The binder covered a broad surface of PuuR, an HTH-type transcriptional regulator from Escherichia coli, reaching from a group of helices across a connecting loop to a region of strands and the end of the chain.

Target sequence: MSDEGLAPGKRLSEIRQQQGLSQRRAAELSGLTHSAISTIEQDKVSPAISTLQKLLKVYGLSLSEFFSEPEKPDEPQVVINQDDLIEMGSQGVSMKLVHNGNPNRTLAMIFETYQPGTTTGERIKHQGEEIGTVLEGEIVLTINGQDYHLVAGQSYAINTGIPHSFSNTSAGICRIISAHTPTTF

Starting minibinder, 82 residues: SRAEALRAMRELAKEWLAPFGVTITDEELTIEDLFALANPMIRHYVRQGDKEALRRIRRLREEFADTPEGKAFNREFLRALR

Folding the sequences together gives this model.
């Protein structure tokens, strides 16, 4: 039995109607023609991604919200092995995500490895909390413009809504285990 | 290479879009489009534990890191990850 989702044009039509908008009014607000919206809603063409973004902006949705999957019950994985960790980082700053398959997870844990001379770069700012512990080496935590030098065995707890960054200014590898909330992934 | 990263990401995006009834060509998937799709795709593949898909997305991020599109995405991605 094949999986069948609601066709994108029908979904767009339903969203438009929920907003109380006519096709003509949606066209005016999005900068598209009435004919284009009608053709898209009938699923006669797949819209370009940029066209889809224009419509969704009028309807107050992001691509992430439009393409969101329904939450499904899954069997959570209780033990997560090192081989199960998911690399989310970059060449100089490895960030391996711990996740158990639960879409409603409110906590994220990351194993972080900073090569010498690397940094998270731009000052990070997002609503939430983070705690972490330096497992090996040393790191400079900059938060609200002030530097804190941490070595193995030390921990931090920060409000991530305040600009912050991590820099390994040493000649060795730094390893951190951290947890934060809320989750994006 | 950039060409390989683009090809791999376009293939992945088309595979990911297909269940939603979206059929799209390579020419219609610009670098801007691929970065716009990257976050919902990352959410999906993290949930599935699909490391290979995530490698393709990471490769795009890395190969295009010095472009305006890449810089904008990587700034938001780091914020979302941490």
């Amino acid at each position: 039995m094949s999986d069948e989702g609601l066709a994108p044009g029908k979904r767009l039509s339903e969203i438009r109607q929920q907003q109380g908008l006519s096709q003509r009014r949606a066209a005016e607000l999005s900068g598209l023609t009435h004919s284009a919206i009608s053709t898209i809603e009938q699923d006669k063409v797949s819209p370009a991604i940029s066209t889809l973004q224009k419509l969704l902006k009028v309807y107050g949705l992001s691509l992430s919200e439009f393409f969101s999957e329904p939450e499904k019950p899954d069997e959570p994985q209780v033990v997560i092995n090192q081989d199960d960790l998911i690399e989310m980082g970059s060449q100089g700053v490895s960030m391996k995500l711990v996740h158990n398959g639960n879409p409603n997870r409110t906590l994220a844990m990351i194993f972080e490895t900073y090569q010498p001379g690397t940094t998270t770069g731009e000052r990070i700012k997002h609503q939430g909390e983070e705690i972490g512990t330096v497992l090996e080496g040393e790191i400079v935590l900059t938060i609200n413009g002030q530097d804190y030098h941490l070595v193995a065995g030390q921990s931090y707890a920060i409000n991530t809504g305040i600009p912050h960054s991590f820099s390994n200014t040493s000649a060795g590898i730094c390893r951190i285990i951290s947890a934060h909330t809320p989750t994006t992934f | 290479s950039r060409a390989e990263a683009l090809r791999a990401m376009r293939e992945l995006a088309k595979e990911w879009l297909a269940p939603f009834g979206v059929t799209i060509t390579d020419e219609e998937l610009t670098i801007e489009d691929l970065f716009a799709l990257a976050n919902p795709m990352i959410r999906h593949y993290v949930r599935q534990g699909d490391k290979e898909a995530l490698r393709r997305i990471r490769r795009l991020r890395e190969e295009f890191a010095d472009t305006p599109e890449g810089k904008a995405f990587n700034r938001e991605f780091l914020r979302a990850l941490r």

All structures were computed, and the effect of each replacement was inferred from how a prediction rated the interface, with nothing measured.

At the start, binder W16, L17, F20 and V22 gathered around target F67, while binder I24, D33 and L37 lay against target I49. Helix 4 of the binder met target M88, M95 and F185, and its terminal R82 paired with target E112 and E130. Each candidate was built on the baseline, the best design up to that point, and compared with it.

F20R/R43K was expected to make little difference, so the baseline stood. In the binder's first loop, R20 kept the phenylalanine's contact with target F67 and added a salt bridge to target E69. In helix 2, K43 still touched target F185 but lost arginine's hydrogen bond to the target's T184 backbone.

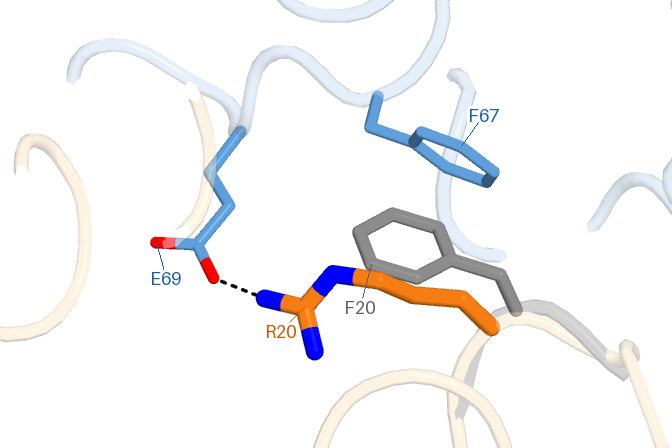
F20R, with the old side chain in gray, the new one in orange, and target F67 and E69 in blue. In every panel, a dashed line is a polar contact in that particular model; a bond that most other predictions lack is treated as absent in the text.

H44Y/L81A was expected to hurt. L81 in helix 4 had nestled among target M88, M95, I110 and F185, a nonpolar cluster that alanine hardly reached. In helix 2, Y44 rested on target E71, giving up histidine's hydrogen bond to target E69. Lost hydrophobic burial was a plausible cause, although neither replacement was tested alone.

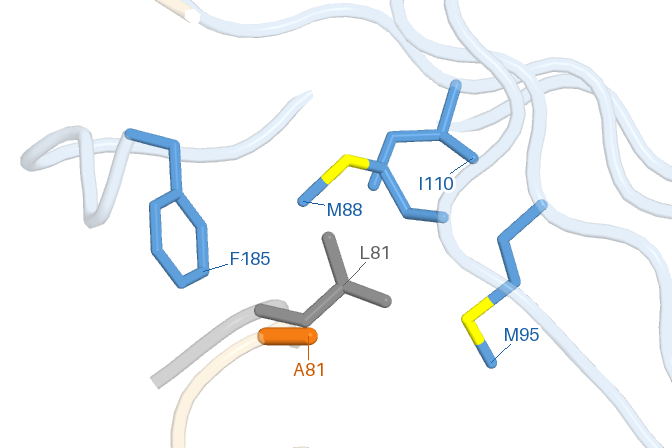
L81A among target M88, M95, I110 and F185.

The prediction for D33H/R79W was that it would hurt. Position 33 in helix 2 moved from target I49 to target L63 and a hydrogen bond with Q53. In helix 4, W79 retained arginine's contacts with target K125 and H126 and bonded to the target's I124 backbone. These gains did not explain the result, though binder L37 and P40 lost contacts elsewhere.

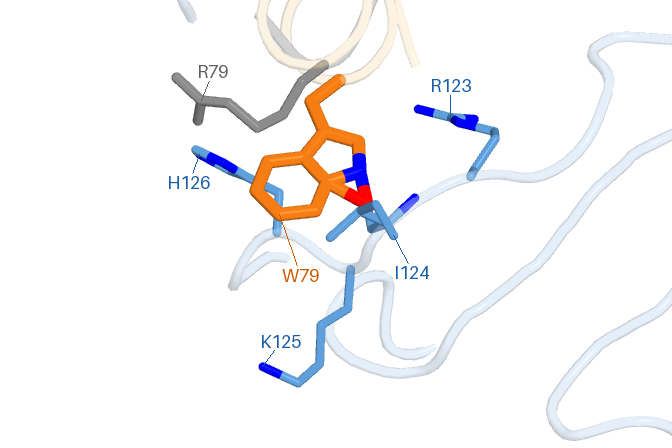
R79W beside target R123, I124, K125 and H126.

With W16I/D33W, no real change was expected. Isoleucine in helix 1 gave up the tryptophan's contact with target F67, while the new tryptophan at 33 spread over target I49, S50 and Q53, where aspartate had met only I49. One change may have offset the other.

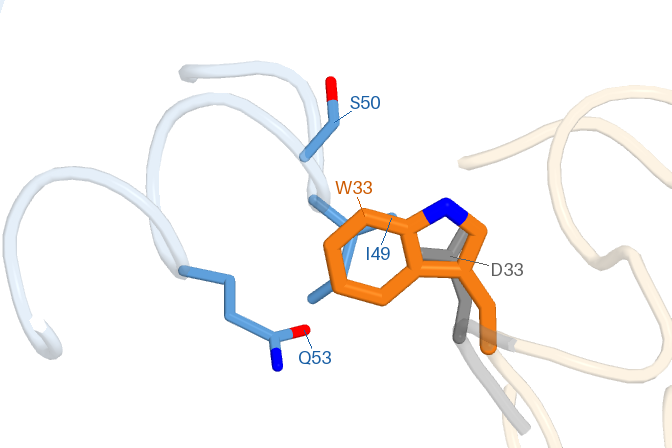
D33W with target I49, S50 and Q53.

A36G/A80S was predicted to hurt. Position 36 in helix 2 still only grazed target Q53 and L63, and position 80 in helix 4 kept its contacts with target T184 and F185, so these contacts offered no explanation. Both glycine and serine favor a helix less than alanine does, which may have mattered.

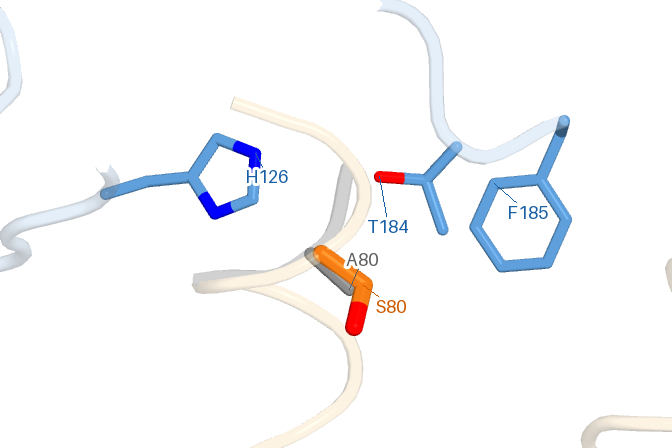
A80S near target H126, T184 and F185.

I24A/F77Y was expected to help and became the baseline. In helix 4, tyrosine preserved the ring's contacts with target M88 and F185 and added a hydrogen bond to the M88 backbone. Loop position 24 still met target I49 despite its smaller side chain. A hydroxyl satisfying a backbone group beside a nonpolar patch was an attractive explanation, but contacts around target I49 also rearranged, and the credit belonged to the pair.

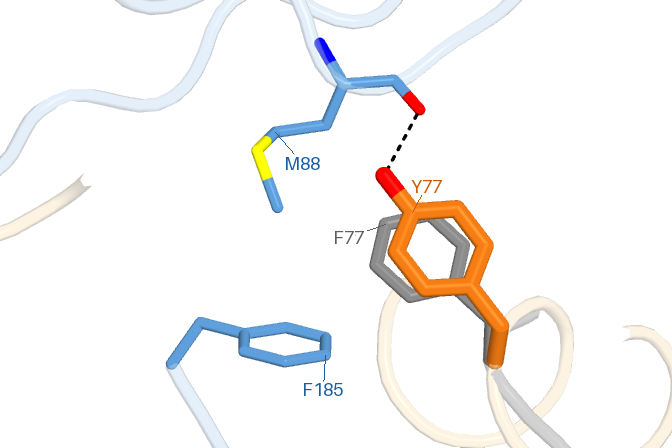
F77Y alongside target M88 and F185.

R43K alone was expected to be neutral and was not kept. Arginine's hydrogen bond to the target's T184 backbone disappeared, leaving lysine at the fringe of target T184 and F185. That bond apparently counted for little.

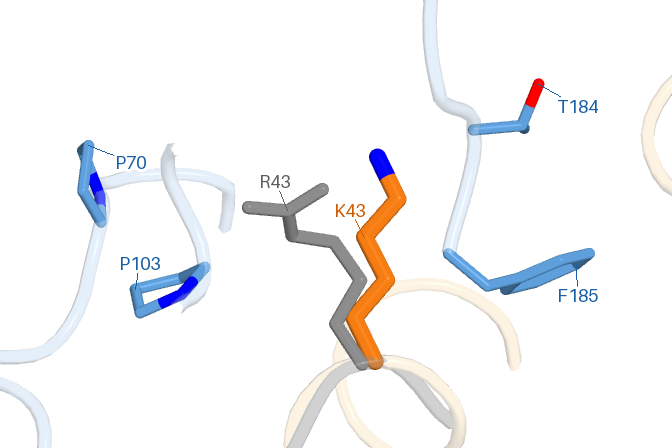
R43K with target P70, P103, T184 and F185.

The loop replacements E28F/G49V were expected to hurt. E28 had lain against target I49 and S50 and hydrogen-bonded to the serine, whereas phenylalanine only brushed target A48. Position 49 remained marginal to the interface. The loss could have come from removing a polar partner for target S50, or from putting a branched residue where the loop needed glycine's flexibility.

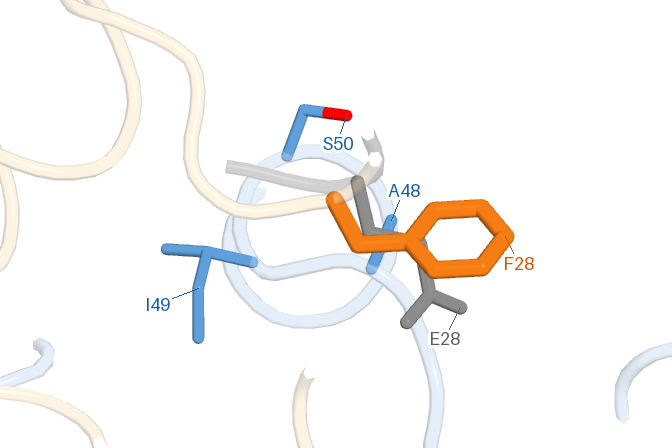
E28F next to target A48, I49 and S50.

On its own, F20R was expected to help, and it was carried forward. Arginine maintained the ring's contacts with target L6 and F67 and formed a salt bridge with target E71. Its long aliphatic stem and charged tip seemed suited to a nonpolar patch bordered by acids. The earlier, neutral F20R/R43K had reached target E69 instead, suggesting that the benefit depended on the rest of the binder.

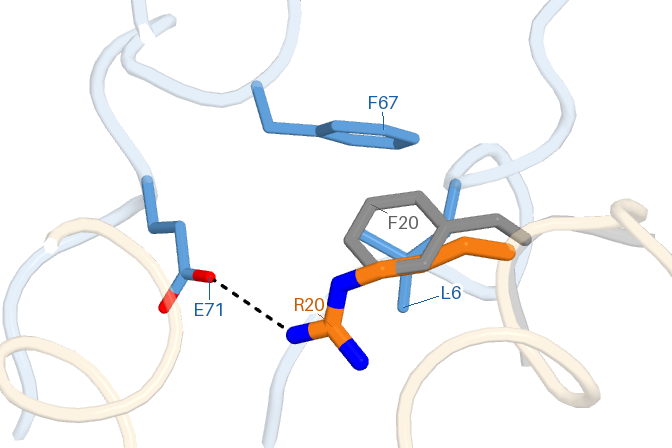
F20R with target L6, F67 and E71.

R47K/R61P was expected neither to help nor to hurt, and was set aside. R47 in helix 2 had formed salt bridges with target E71 and D74 and bonded to the target's K72 backbone; lysine held only D74. Proline in helix 3 removed R61's hydrogen bond to the target's G89 backbone. The binder also shifted on the target, so new contacts may have compensated.

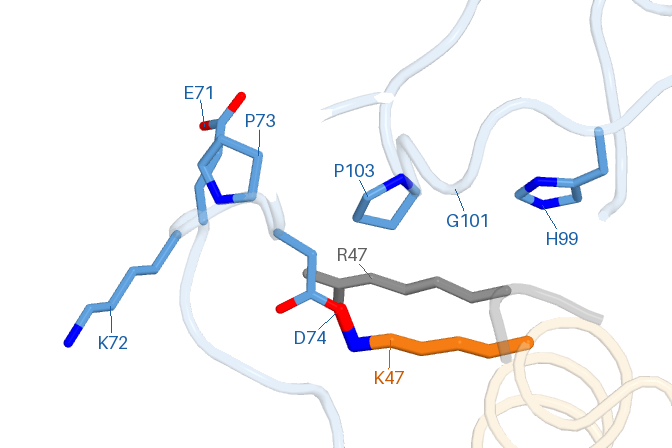
R47K beside target E71, K72, P73, D74 and P103.

G21S/R82S was predicted to hurt slightly. The terminal arginine had touched target M95 and F166, paired with target E112 and E130, and hydrogen-bonded to target Y114 and Y156. Serine exchanged this network for bonds to target R123 and K125, while S21 in the first loop picked up target A7. These substitute contacts perhaps kept the penalty small.

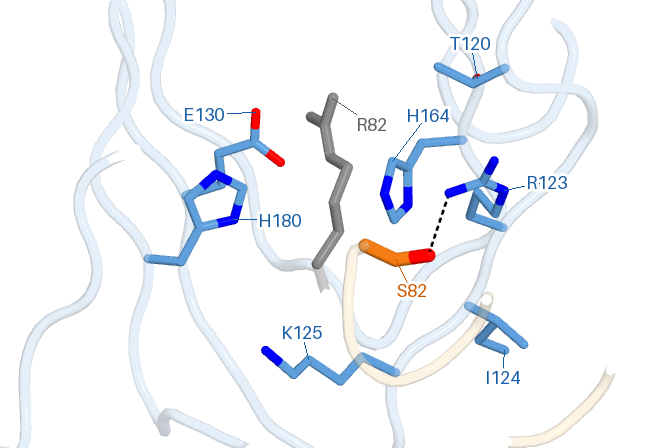
R82S near target R123, I124, K125, E130 and H180.

Little effect was expected from R79A, and the baseline stayed. Arginine had lain along target I124, K125 and H126, a loop that alanine scarcely reached. The long side chain therefore seemed dispensable despite sitting in the interface.

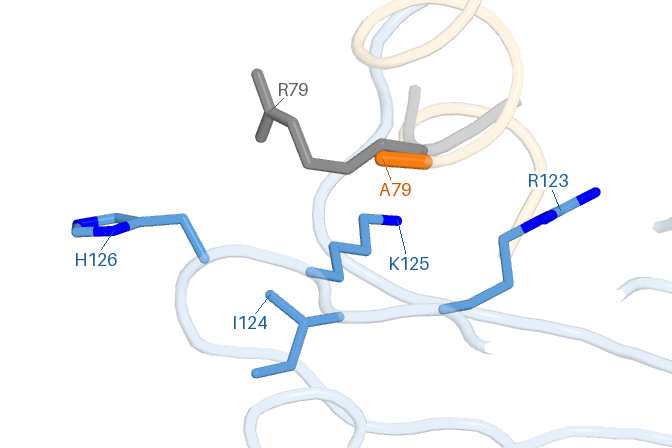
R79A with target R123, I124, K125 and H126.

R20V/L78W was expected to hurt. Valine, short and uncharged, lost the salt bridge to target E71 and only skimmed target L6 and F67. In helix 4, W78 settled on target G89, where leucine had made glancing contact with target T120. The outcome fitted the value of arginine at 20, though the bulky tryptophan could also have contributed.

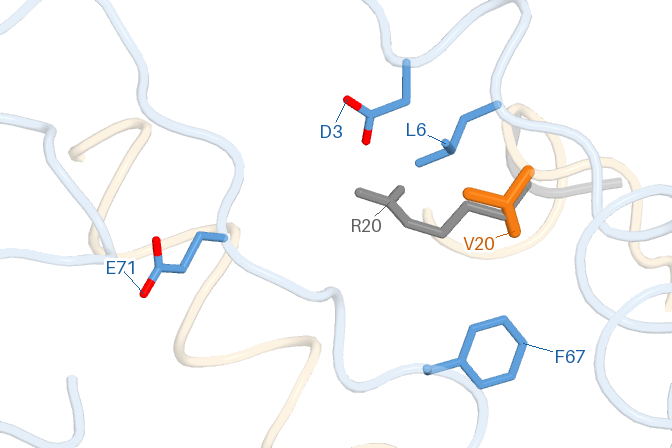
R20V among target D3, L6, F67 and E71.

V22I/R47K was expected to help slightly, enough to become the baseline. The larger isoleucine in the first loop kept target I49 and L52 and extended to target P8 and P47. K47 lost the salt bridge to target E71 but retained the links to target K72, P73, D74 and P103. Fuller hydrophobic packing at 22 may have supplied the gain, but the two effects were not separated.

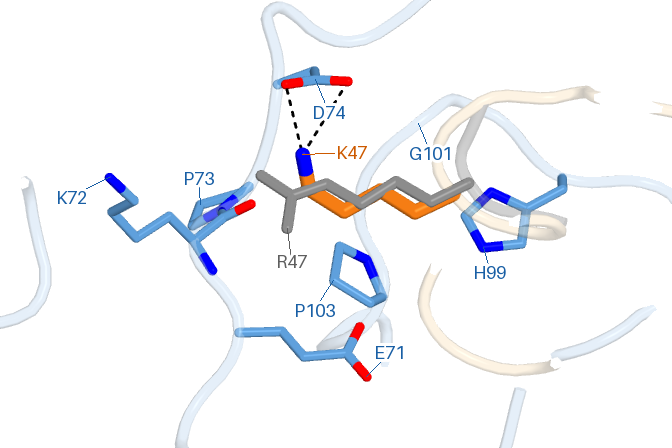
R47K with target E71, K72, P73, D74 and P103.

For D33T/R43K, the expected effect was negligible, and neither replacement was kept. Threonine preserved aspartate's hydrogen bond to target Q53 but let go of target L63, and lysine drew back from target F185. Neither lost contact appeared essential.

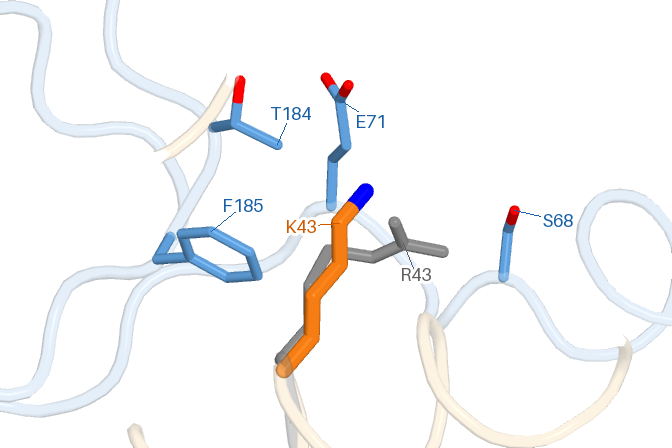
R43K near target S68, E71, T184 and F185.

T23P/I42M was expected to hurt badly. The loop backbone at T23 had hydrogen-bonded to the backbones of target P47 and I49, while proline made only a faint contact with target S46. In helix 2, methionine met target F185 as isoleucine had. Proline lacks an amide hydrogen and restricts the backbone, so disrupted pairing was the likelier cause, although I42M could not be cleared.

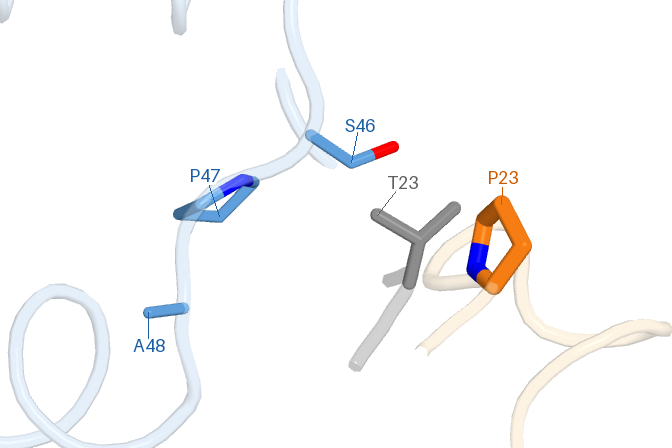
T23P beside target S46, P47 and A48.

Predictions indicated that E28D/I42W would hurt. Aspartate kept the charge and the contact with target I49 but, being shorter, no longer bonded to target S50. Tryptophan at 42 left target F185 for target I86, E87 and M88, and binder V46 lost its hold on target M88 and H99. Too little reach at 28 or too much bulk at 42 could have been responsible.

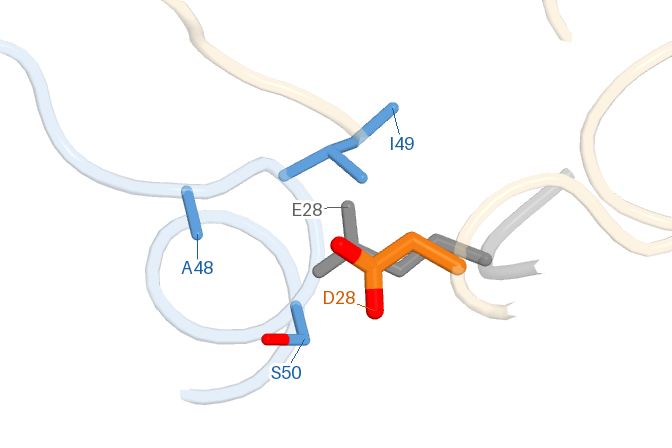
E28D with target A48, I49 and S50.

W16K/G21S was predicted to hurt greatly. Lysine abandoned the tryptophan's contact with target F67, S21 stayed peripheral like the glycine, and binder I22 slipped off target P47 and L52. Losing the contact at 16 had been tolerated in W16I/D33W, so that alone seemed insufficient. A charge among nonpolar residues, perhaps together with a less flexible loop, may have unsettled this region.

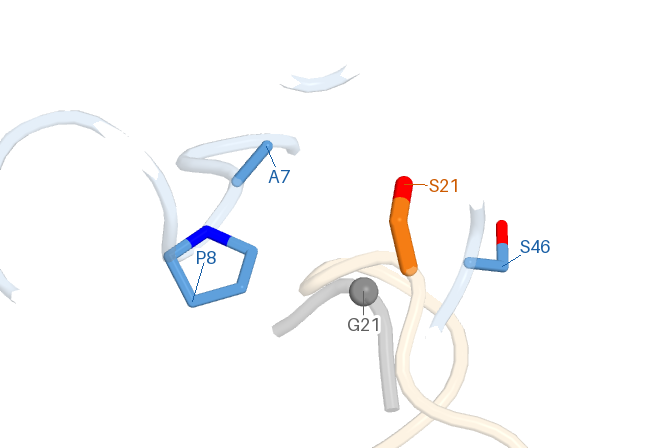
G21S near target A7, P8 and S46.

P40A/K51S was expected to hurt. Alanine in helix 2 touched target F67 just as proline had, but serine in helix 3 lost lysine's hydrogen bonds to the backbones of target D83 and L85. Lysine's reach to those carbonyls may have mattered, though binder R20 and I22 also shed contacts.

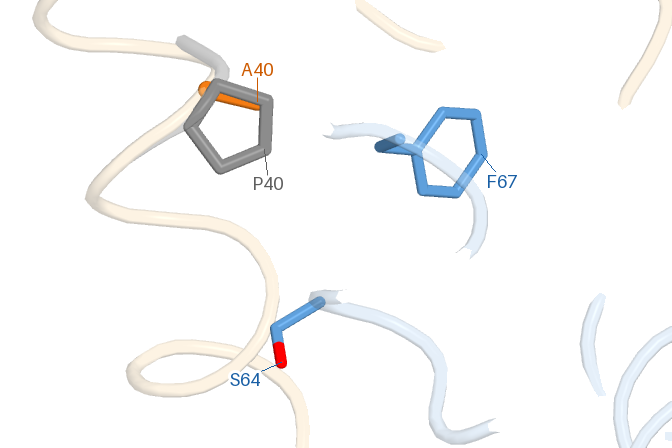
P40A beside target S64 and F67.

The best design overall carried F20R/V22I/I24A/R47K/F77Y. It ranked far above the start, and its interface was predicted with confidence.

Final sequence: SRAEALRAMRELAKEWLAPRGITATDEELTIEDLFALANPMIRHYVKQGDKEALRRIRRLREEFADTPEGKAFNREYLRALR

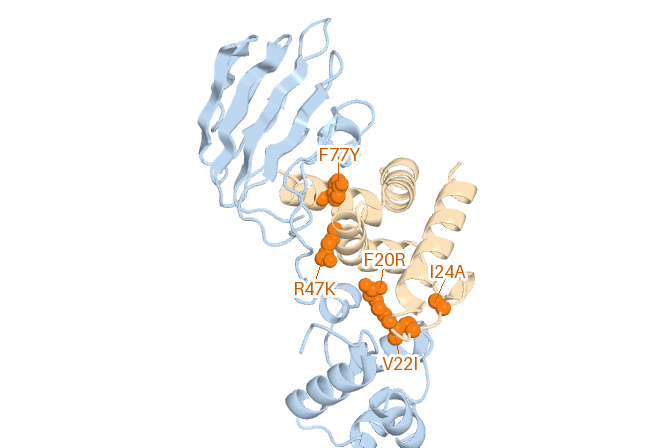
The whole final complex, with the target in pale blue, the binder in pale orange and the side chains that differ from the start as orange spheres.

On PuuR's helical side, the predictions favored nonpolar cover, with binder W16 and L17 over target F67 and binder I22 against target P8, P47, I49 and L52. They also favored a backbone at binder position 23 free to pair with the target's, and a glutamate at 28 long enough to reach target S50. Arginine at binder position 20, near the target's acidic E69 and E71, was the only gain isolated by a single replacement, although its salt bridge did not persist in the final model.

Across the target's loops and strands, the favored binder offered a basic residue at 47 for target D74, lysine at 51 for exposed backbone, tyrosine at 77 for target M88, leucine at 81 for the nonpolar cluster, and arginine at 82 for target E112 and E130. Binder position 43 tolerated lysine, and 79 tolerated alanine. The predictions argued most strongly against candidates with proline at binder position 23 or lysine at 16, and also against those that shortened 28, 51 or 81 or enlarged 42, though each of these warnings rested on paired replacements.